# Fitting a minibinder to SoxR, one side chain at a time

We begin with a helical minibinder of 65 residues, which lays its second and third helices, and the loop between them, against a largely helical patch of its target. That target is SoxR, a bacterial redox-sensitive transcriptional activator.

Here is the target: MTVDKTRPLSVGAIAQRSGVAVSTIHFYEAKGLIKGERTAGNQRRYPRSVLRRIAIIRTAQYVGLSLSELKDFLDRIPEGPVTSTDWRRLSAEWSTLLNERIASLMRLRDRLETCIGCGCIVDRRAKRTPLAG

And here is the starting design: MTYEERLQAMTRGDLVMHLFILLNSTGIPIDDNQQDEDADNMTMEQLRAEARKLLARFQEMKRQQ

This is the structural model for those sequences.
Amino acid sequence: MTVDKTRPLSVGAIAQRSGVAVSTIHFYEAKGLIKGERTAGNQRRYPRSVLRRIAIIRTAQYVGLSLSELKDFLDRIPEGPVTSTDWRRLSAEWSTLLNERIASLMRLRDRLETCIGCGCIVDRRAKRTPLAG
Amino acid sequence: MTYEERLQAMTRGDLVMHLFILLNSTGIPIDDNQQDEDADNMTMEQLRAEARKLLARFQEMKRQQ
Repeated sequence: MTVDKTRPLSVGAIAQRSGVAVSTIHFYEAKGLIKGERTAGNQRRYPRSVLRRIAIIRTAQYVGLSLSELKDFLDRIPEGPVTSTDWRRLSAEWSTLLNERIASLMRLRDRLETCIGCGCIVDRRAKRTPLAG
Repeated sequence: MTYEERLQAMTRGDLVMHLFILLNSTGIPIDDNQQDEDADNMTMEQLRAEARKLLARFQEMKRQQ
């Protein structure tokens, strides 16, 4: 039934364990990257798995993933215990995400080269059909 | 900055986050409650020693690709 034995932590306890300021934890929650529960006294409580999510968030931000890409990835992580098979799958999905981002940037570069070659960038109005060039 | 200089400069929270990153990267399963309890019981030098072990394991895994 309920297999979750995690004892929820205060925002201060998360900050102490992770080394991240309370304001940063609030920011992550406001962006939907972590989830807490509110008590009747409007106090926030967090499962210990939030510590692992913060580590993932910091890694992703360091390597330059957008918040939307990061949120999409985090939404795929199981909410319960994460097995070694789950981590291998998530690691492969992480690699796929990065490879897709690289390919997207390469396509952007190639499109800019095409626009430079056709003179479209310096054209007075961009509403003309580019293929007419 | 060398890795050893970086380890010495890390706060306790930085070391804890660094260990999570290394564990994730090596594919070692994480029990979040157990990891929190273990880290809480380690000294700073024990945390650094664990980071060195995990980094060496990660680097060995990369060599086998």

All our structures are computed, so every effect on binding is a prediction drawn from them and not a measurement.

On the binder's second helix, M17, F20 and I21 cover a hydrophobic patch formed by SoxR's L51, I54 and A55, while binder N24 meets target W87. On the third helix, D32 and D36 pair with SoxR arginines. We compare each mutant with the working design, meaning the best sequence so far.

## D36L

Let's start with binder D36, which forms salt bridges with target R17 and R48 and also touches target L51. Under the D36L substitution, interaction with SoxR is predicted to be disfavoured.

The mutant has no reliable modelled position on the target. Leucine is close to aspartate in size but uncharged, so it probably leaves both arginines without their partner. We keep D36.

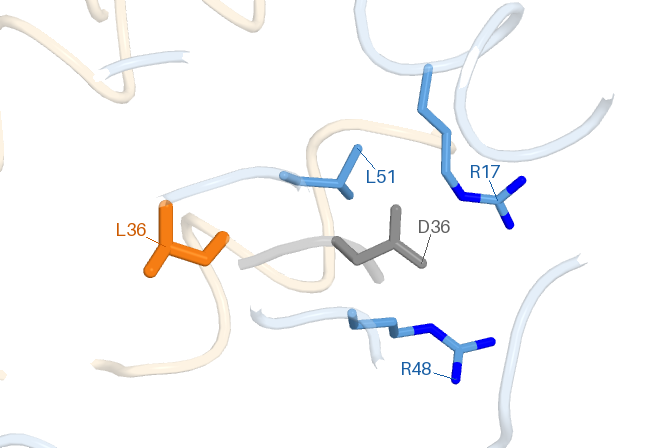
D36L laid onto the earlier pose, with the old side chain in gray, the new one in orange, and target R17, R48 and L51 in blue. The close-ups each come from a single predicted structure, whose polar contacts are dashed; the text goes by what most predictions agree on, which may be fewer bonds.

## N24E

Now consider binder N24, resting against target W87. The predicted outcome for N24E, compared with the working design, is a loss.

Here too the binder's placement is uncertain. A reasonable inference is that glutamate pays too much for shedding water beside a large aromatic ring. Asparagine stays.

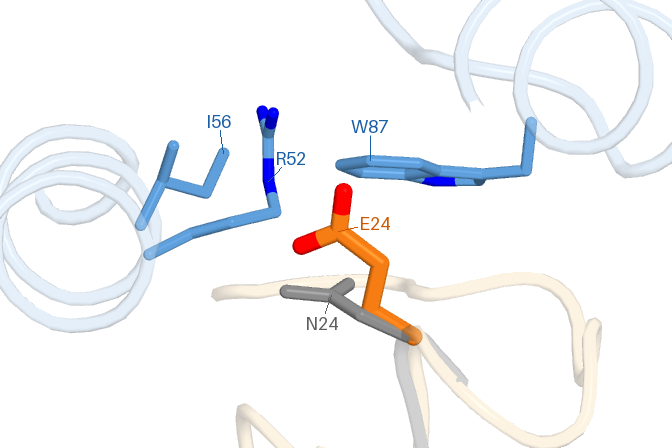
N24E laid onto the earlier pose, beside target R52, I56 and W87.

## D32S

Binder D32 lies against target R48 and S49 and makes a salt bridge with R52. If we introduce D32S, what we expect to see is looser binding.

No dependable complex emerges. Serine can form hydrogen bonds, but it is short and neutral, and likely cannot replace the charge pairing. We retain aspartate.

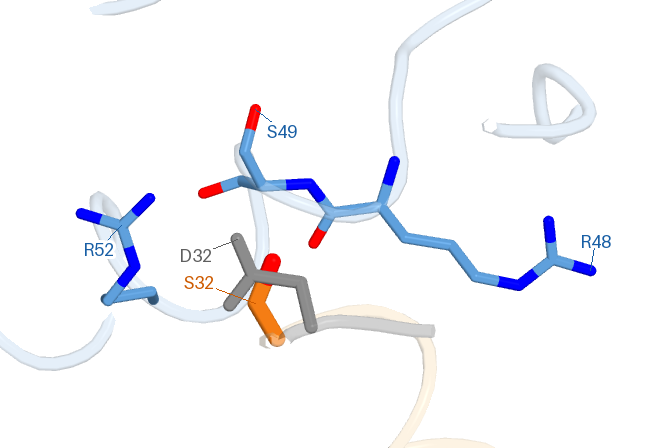
D32S laid onto the earlier pose, with target R48, S49 and R52.

## F20Y

Binder F20 sits against target L51, R52 and A55, and tyrosine adds just a hydroxyl to its ring. Under F20Y, the modelled interaction is strongly favoured, and this mutant becomes the working design.

Y20 touches target L51 and R52 but gives up A55, while binder I21 gains contact with target W87. A ring with a polar tip may suit a site that is part hydrophobic and part charged. Notice, though, that no new hydrogen bond appears, and the contacts don't explain so large a gain.

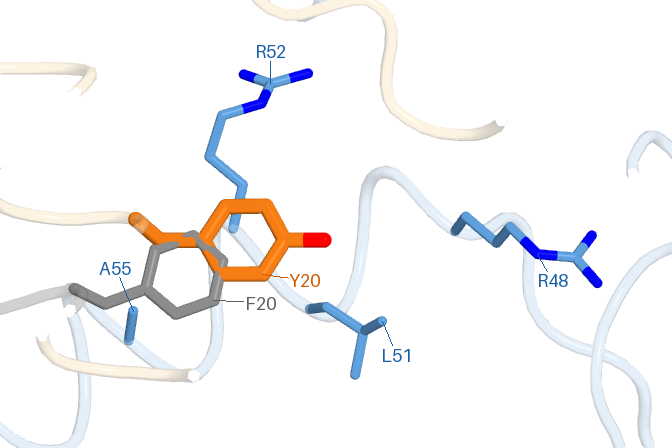
F20Y among target R48, L51, R52 and A55.

## D32S, again

With Y20 in place, binder D32 still touches target R48 and S49 and pairs with R52. The computed outcome for D32S against this working design is a large loss.

Once more, the binder cannot be placed with confidence. Whatever tyrosine contributes, it apparently does not make that salt bridge dispensable, so D32 remains.

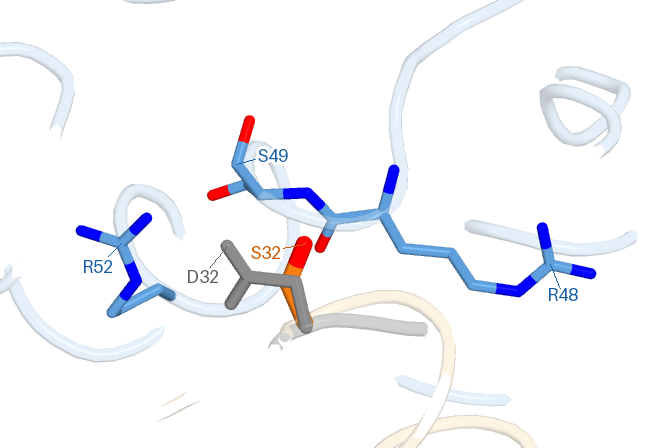
D32S overlaid on the earlier design's pose, near target R48, S49 and R52.

## D40L

Further along the third helix, binder D40 only grazes target R17. If we introduce D40L, the prediction is essentially steady binding.

Leucine makes fuller contact with that arginine, to no clear benefit. Compare D36L: the chemical swap is identical, but here there is no salt bridge to lose, which may explain the tolerance. We don't carry it forward.

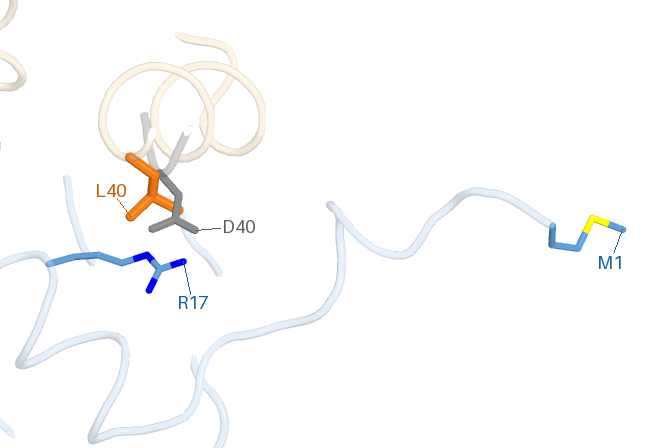
D40L with target M1 and R17.

## G13R

Binder G13, on the second helix, lightly brushes target R17, S18, G19 and R58. Under G13R, interaction is predicted to be heavily disfavoured.

The mutant finds no convincing arrangement on SoxR. Glycine, lacking a side chain, probably lets the helix approach closely. Arginine would crowd that space and bring positive charge near the target's own arginines. Glycine stays.

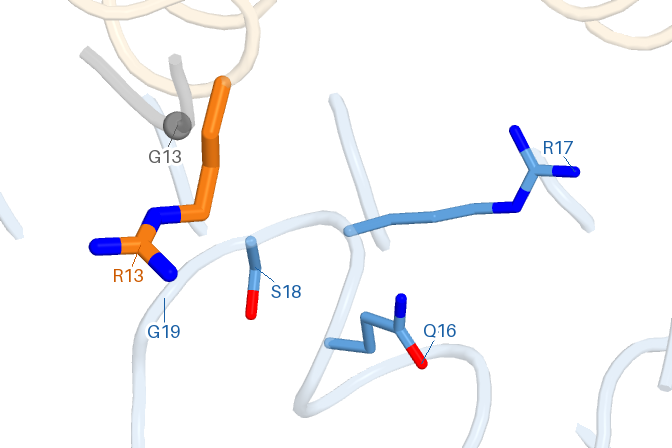
G13R beside target Q16, R17, S18 and G19.

## I21M

In the working design, binder I21 contacts target A55, I56 and W87. The predicted outcome for I21M is a wash.

Methionine keeps those partners and also reaches target T59. Both side chains are hydrophobic, and the extra reach may be offset by the cost of ordering a more flexible chain. We continue with isoleucine.

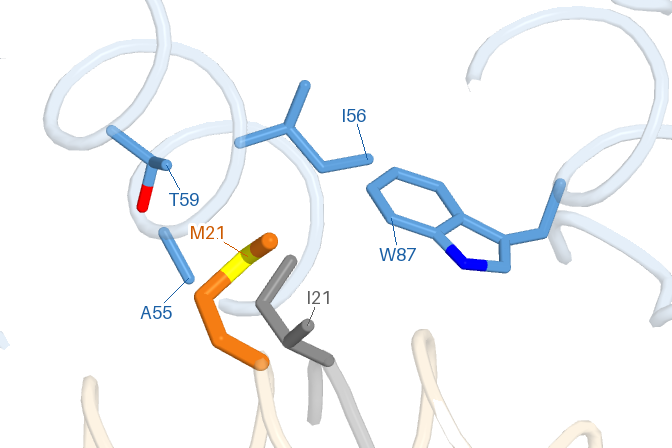
I21M with target A55, I56, T59 and W87.

## Q34R

Binder Q34 makes a hydrogen bond to K5, near SoxR's amino terminus. If we introduce Q34R, we expect binding to stay about the same.

The arginine makes no persistent contact with the target. That suggests the hydrogen bond is worth little, as is common where water can take a partner's place. The working design keeps Q34.

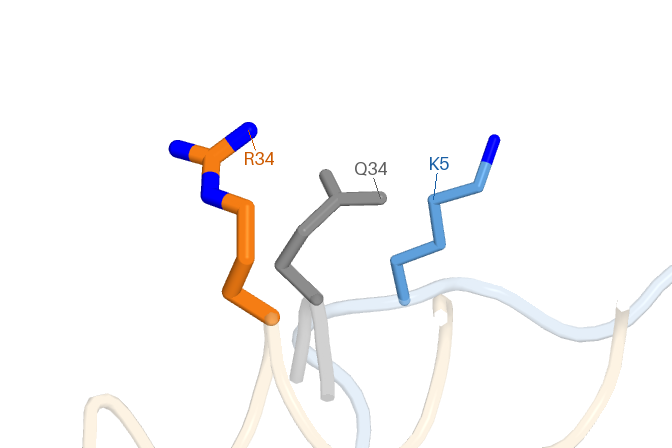
Q34R and target K5.

## M17Q

Binder M17 nestles among target S18, L51, I54, A55 and R58. Under M17Q, the computed interaction is sharply disfavoured.

Glutamine still touches target S18 and A55, and it forms hydrogen bonds to the backbone of L51 and A55. But the packing against L51, I54 and R58 is gone. The likely lesson is that new hydrogen bonds need not repay the loss of a well-fitted hydrophobic side chain. We keep methionine.

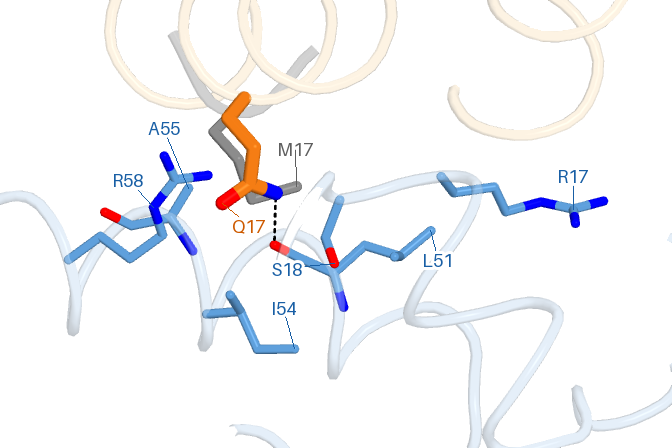
M17Q among target R17, S18, L51, I54, A55 and R58.

## N24L

Let's return to binder N24, still against target W87. The predicted outcome for N24L is a gain, so L24 joins Y20 in the working design.

Leucine contacts both I56 and W87 on SoxR, and a backbone hydrogen bond links it to target S84. Elsewhere, binder I30 gains a backbone hydrogen bond with target R52, while binder N33 loses touch with target R48. Leucine probably extends the hydrophobic face of the second helix, which also fits glutamate's poor showing here.

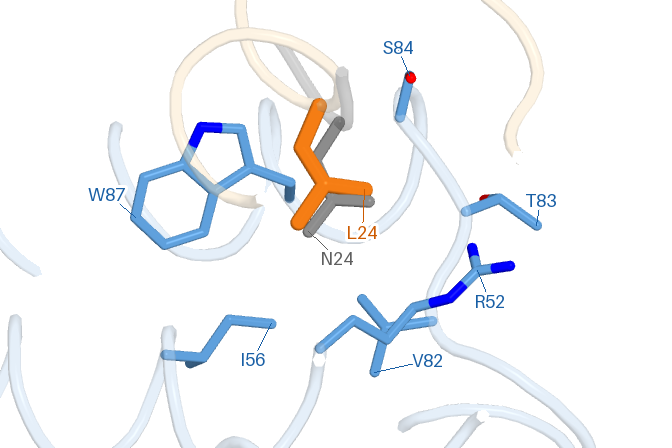
N24L with target R52, I56, V82, T83, S84 and W87.

## Y20M

Binder Y20 leans on target L51 and R52. If we introduce Y20M, what we see in the prediction is looser binding.

Methionine holds on to target R52 and picks up A55 but loses L51, and binder N33 regains target R48. A flexible chain may fill this site less well than tyrosine's ring. Touching L51 cannot be the whole story, because phenylalanine does that too. Y20 stays.

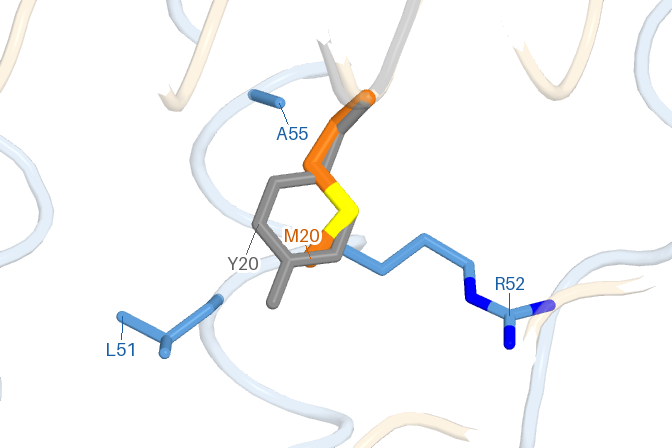
Y20M beside target L51, R52 and A55.

## D32P

Now we put proline at binder D32, the neighbour of target R48 and S49 and the charge partner of R52. Under D32P, interaction is expected to be strongly disfavoured.

We get no trustworthy bound structure. Proline removes the charge and constrains the backbone. Since serine also fares badly, the missing carboxylate is the simplest shared explanation, and we leave D32 alone.

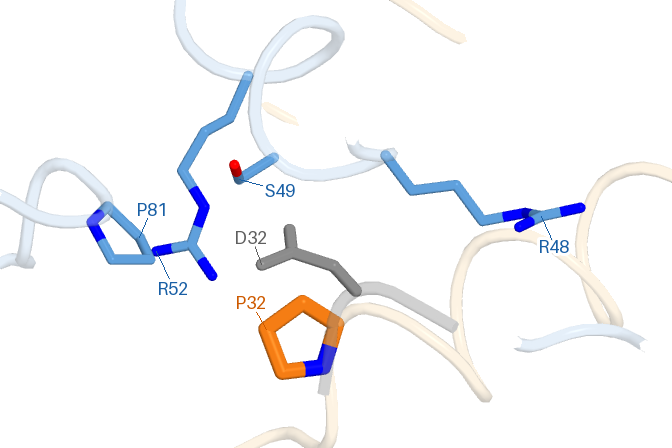
D32P laid onto the earlier pose, with target R48, S49, R52 and P81.

## L24K

Binder L24 touches target I56 and W87 and has its backbone hydrogen bond to S84. Against the working design, the modelled outcome for L24K is a large loss.

The binder's position is no longer well defined. With both glutamate and lysine faring poorly, we can infer that this hydrophobic surface resists charge of either sign. We retain leucine.

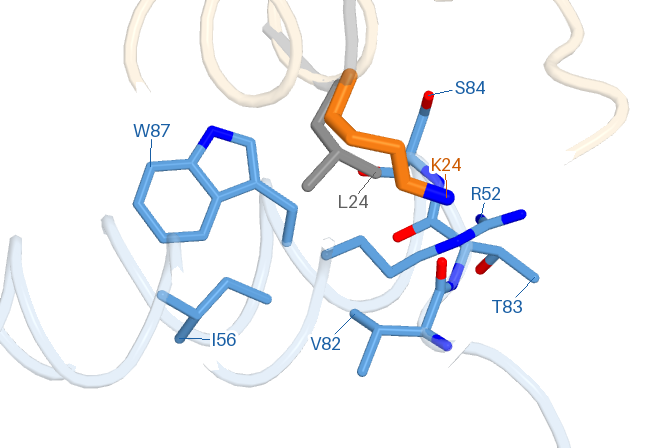
L24K laid onto the earlier pose, near target R52, I56, V82, T83, S84 and W87.

## G13W

Back at binder G13, just within reach of target R17, S18, G19 and R58, we try tryptophan. With G13W, what we expect is much looser binding.

Tryptophan rests on target R17, and contacts shift along the helix. Binder Y20, I21 and L24 gain target A55, T59 and F73, respectively. However, binder M17 loses target I54 and R58, and binder I21 loses target W87. Bulk seems to push the helix out of its seat, which could account for G13R as well. We keep glycine.

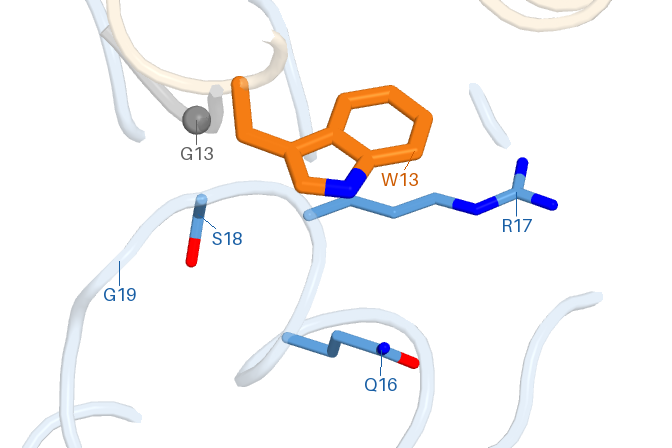
G13W beside target Q16, R17, S18 and G19.

## L24A

Suppose we trim binder L24, which lies against target I56 and W87 and is hydrogen-bonded to S84. Under L24A, the predicted interaction is disfavoured.

Alanine keeps only W87. Binder I30 also loses its backbone hydrogen bond with target R52, although binder N33 and D36 pick up target R48 and L51, respectively. Being nonpolar appears insufficient without the length to reach target I56. Leucine remains.

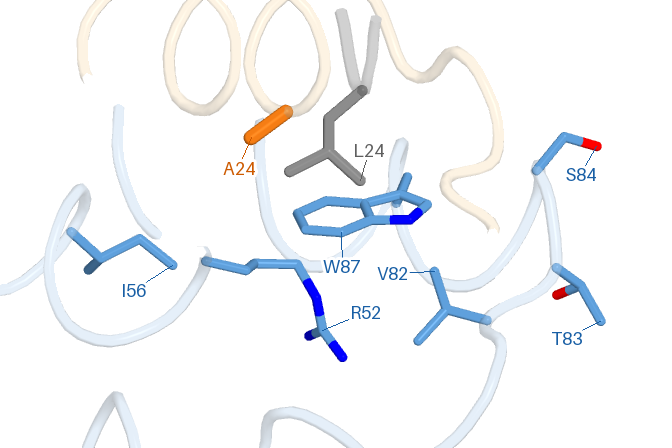
L24A with target R52, I56, V82, T83, S84 and W87.

## What SoxR wants from a binder

The best design overall is F20Y/N24L, with a confidently modelled interface and far better predicted binding than the start.

Here is its sequence: MTYEERLQAMTRGDLVMHLYILLLSTGIPIDDNQQDEDADNMTMEQLRAEARKLLARFQEMKRQQ

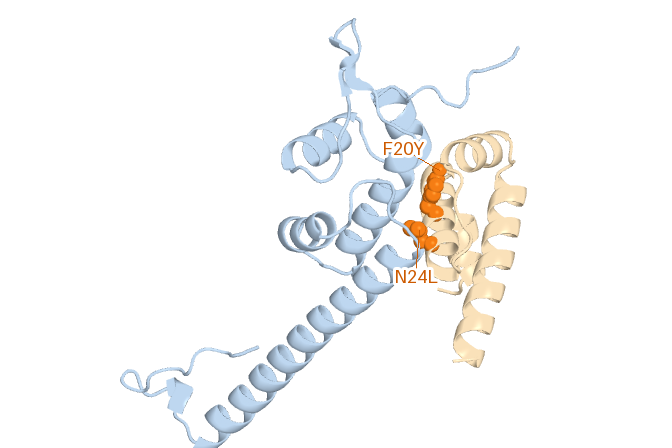
The whole final complex, with SoxR in pale blue, the binder in pale orange, and the F20Y/N24L side chains as orange spheres.

So what should you take away? On the binder's second helix, the predictions favour a closely fitting, mostly hydrophobic face. That means methionine at 17 against target L51, I54 and A55, tyrosine at 20 against target L51 and R52, and leucine at 24 against target I56 and W87. Position 21 accepts isoleucine or methionine, and glycine at 13 seems to leave room for the helix to settle.

Around that face, they favour keeping acidic partners for SoxR's arginines: binder D32 for target R52, and binder D36 for target R17 and R48. The final model also pairs binder D14 with target R58 and binder E37 with target K5, though no mutant tests those pairs. Binder positions 34 and 40 tolerate the substitutions we tried.

For predicted binding, then, avoid bulk at 13, a polar replacement at 17, giving up tyrosine at 20, charge or too short a side chain at 24, and losing the acid at 32 or 36.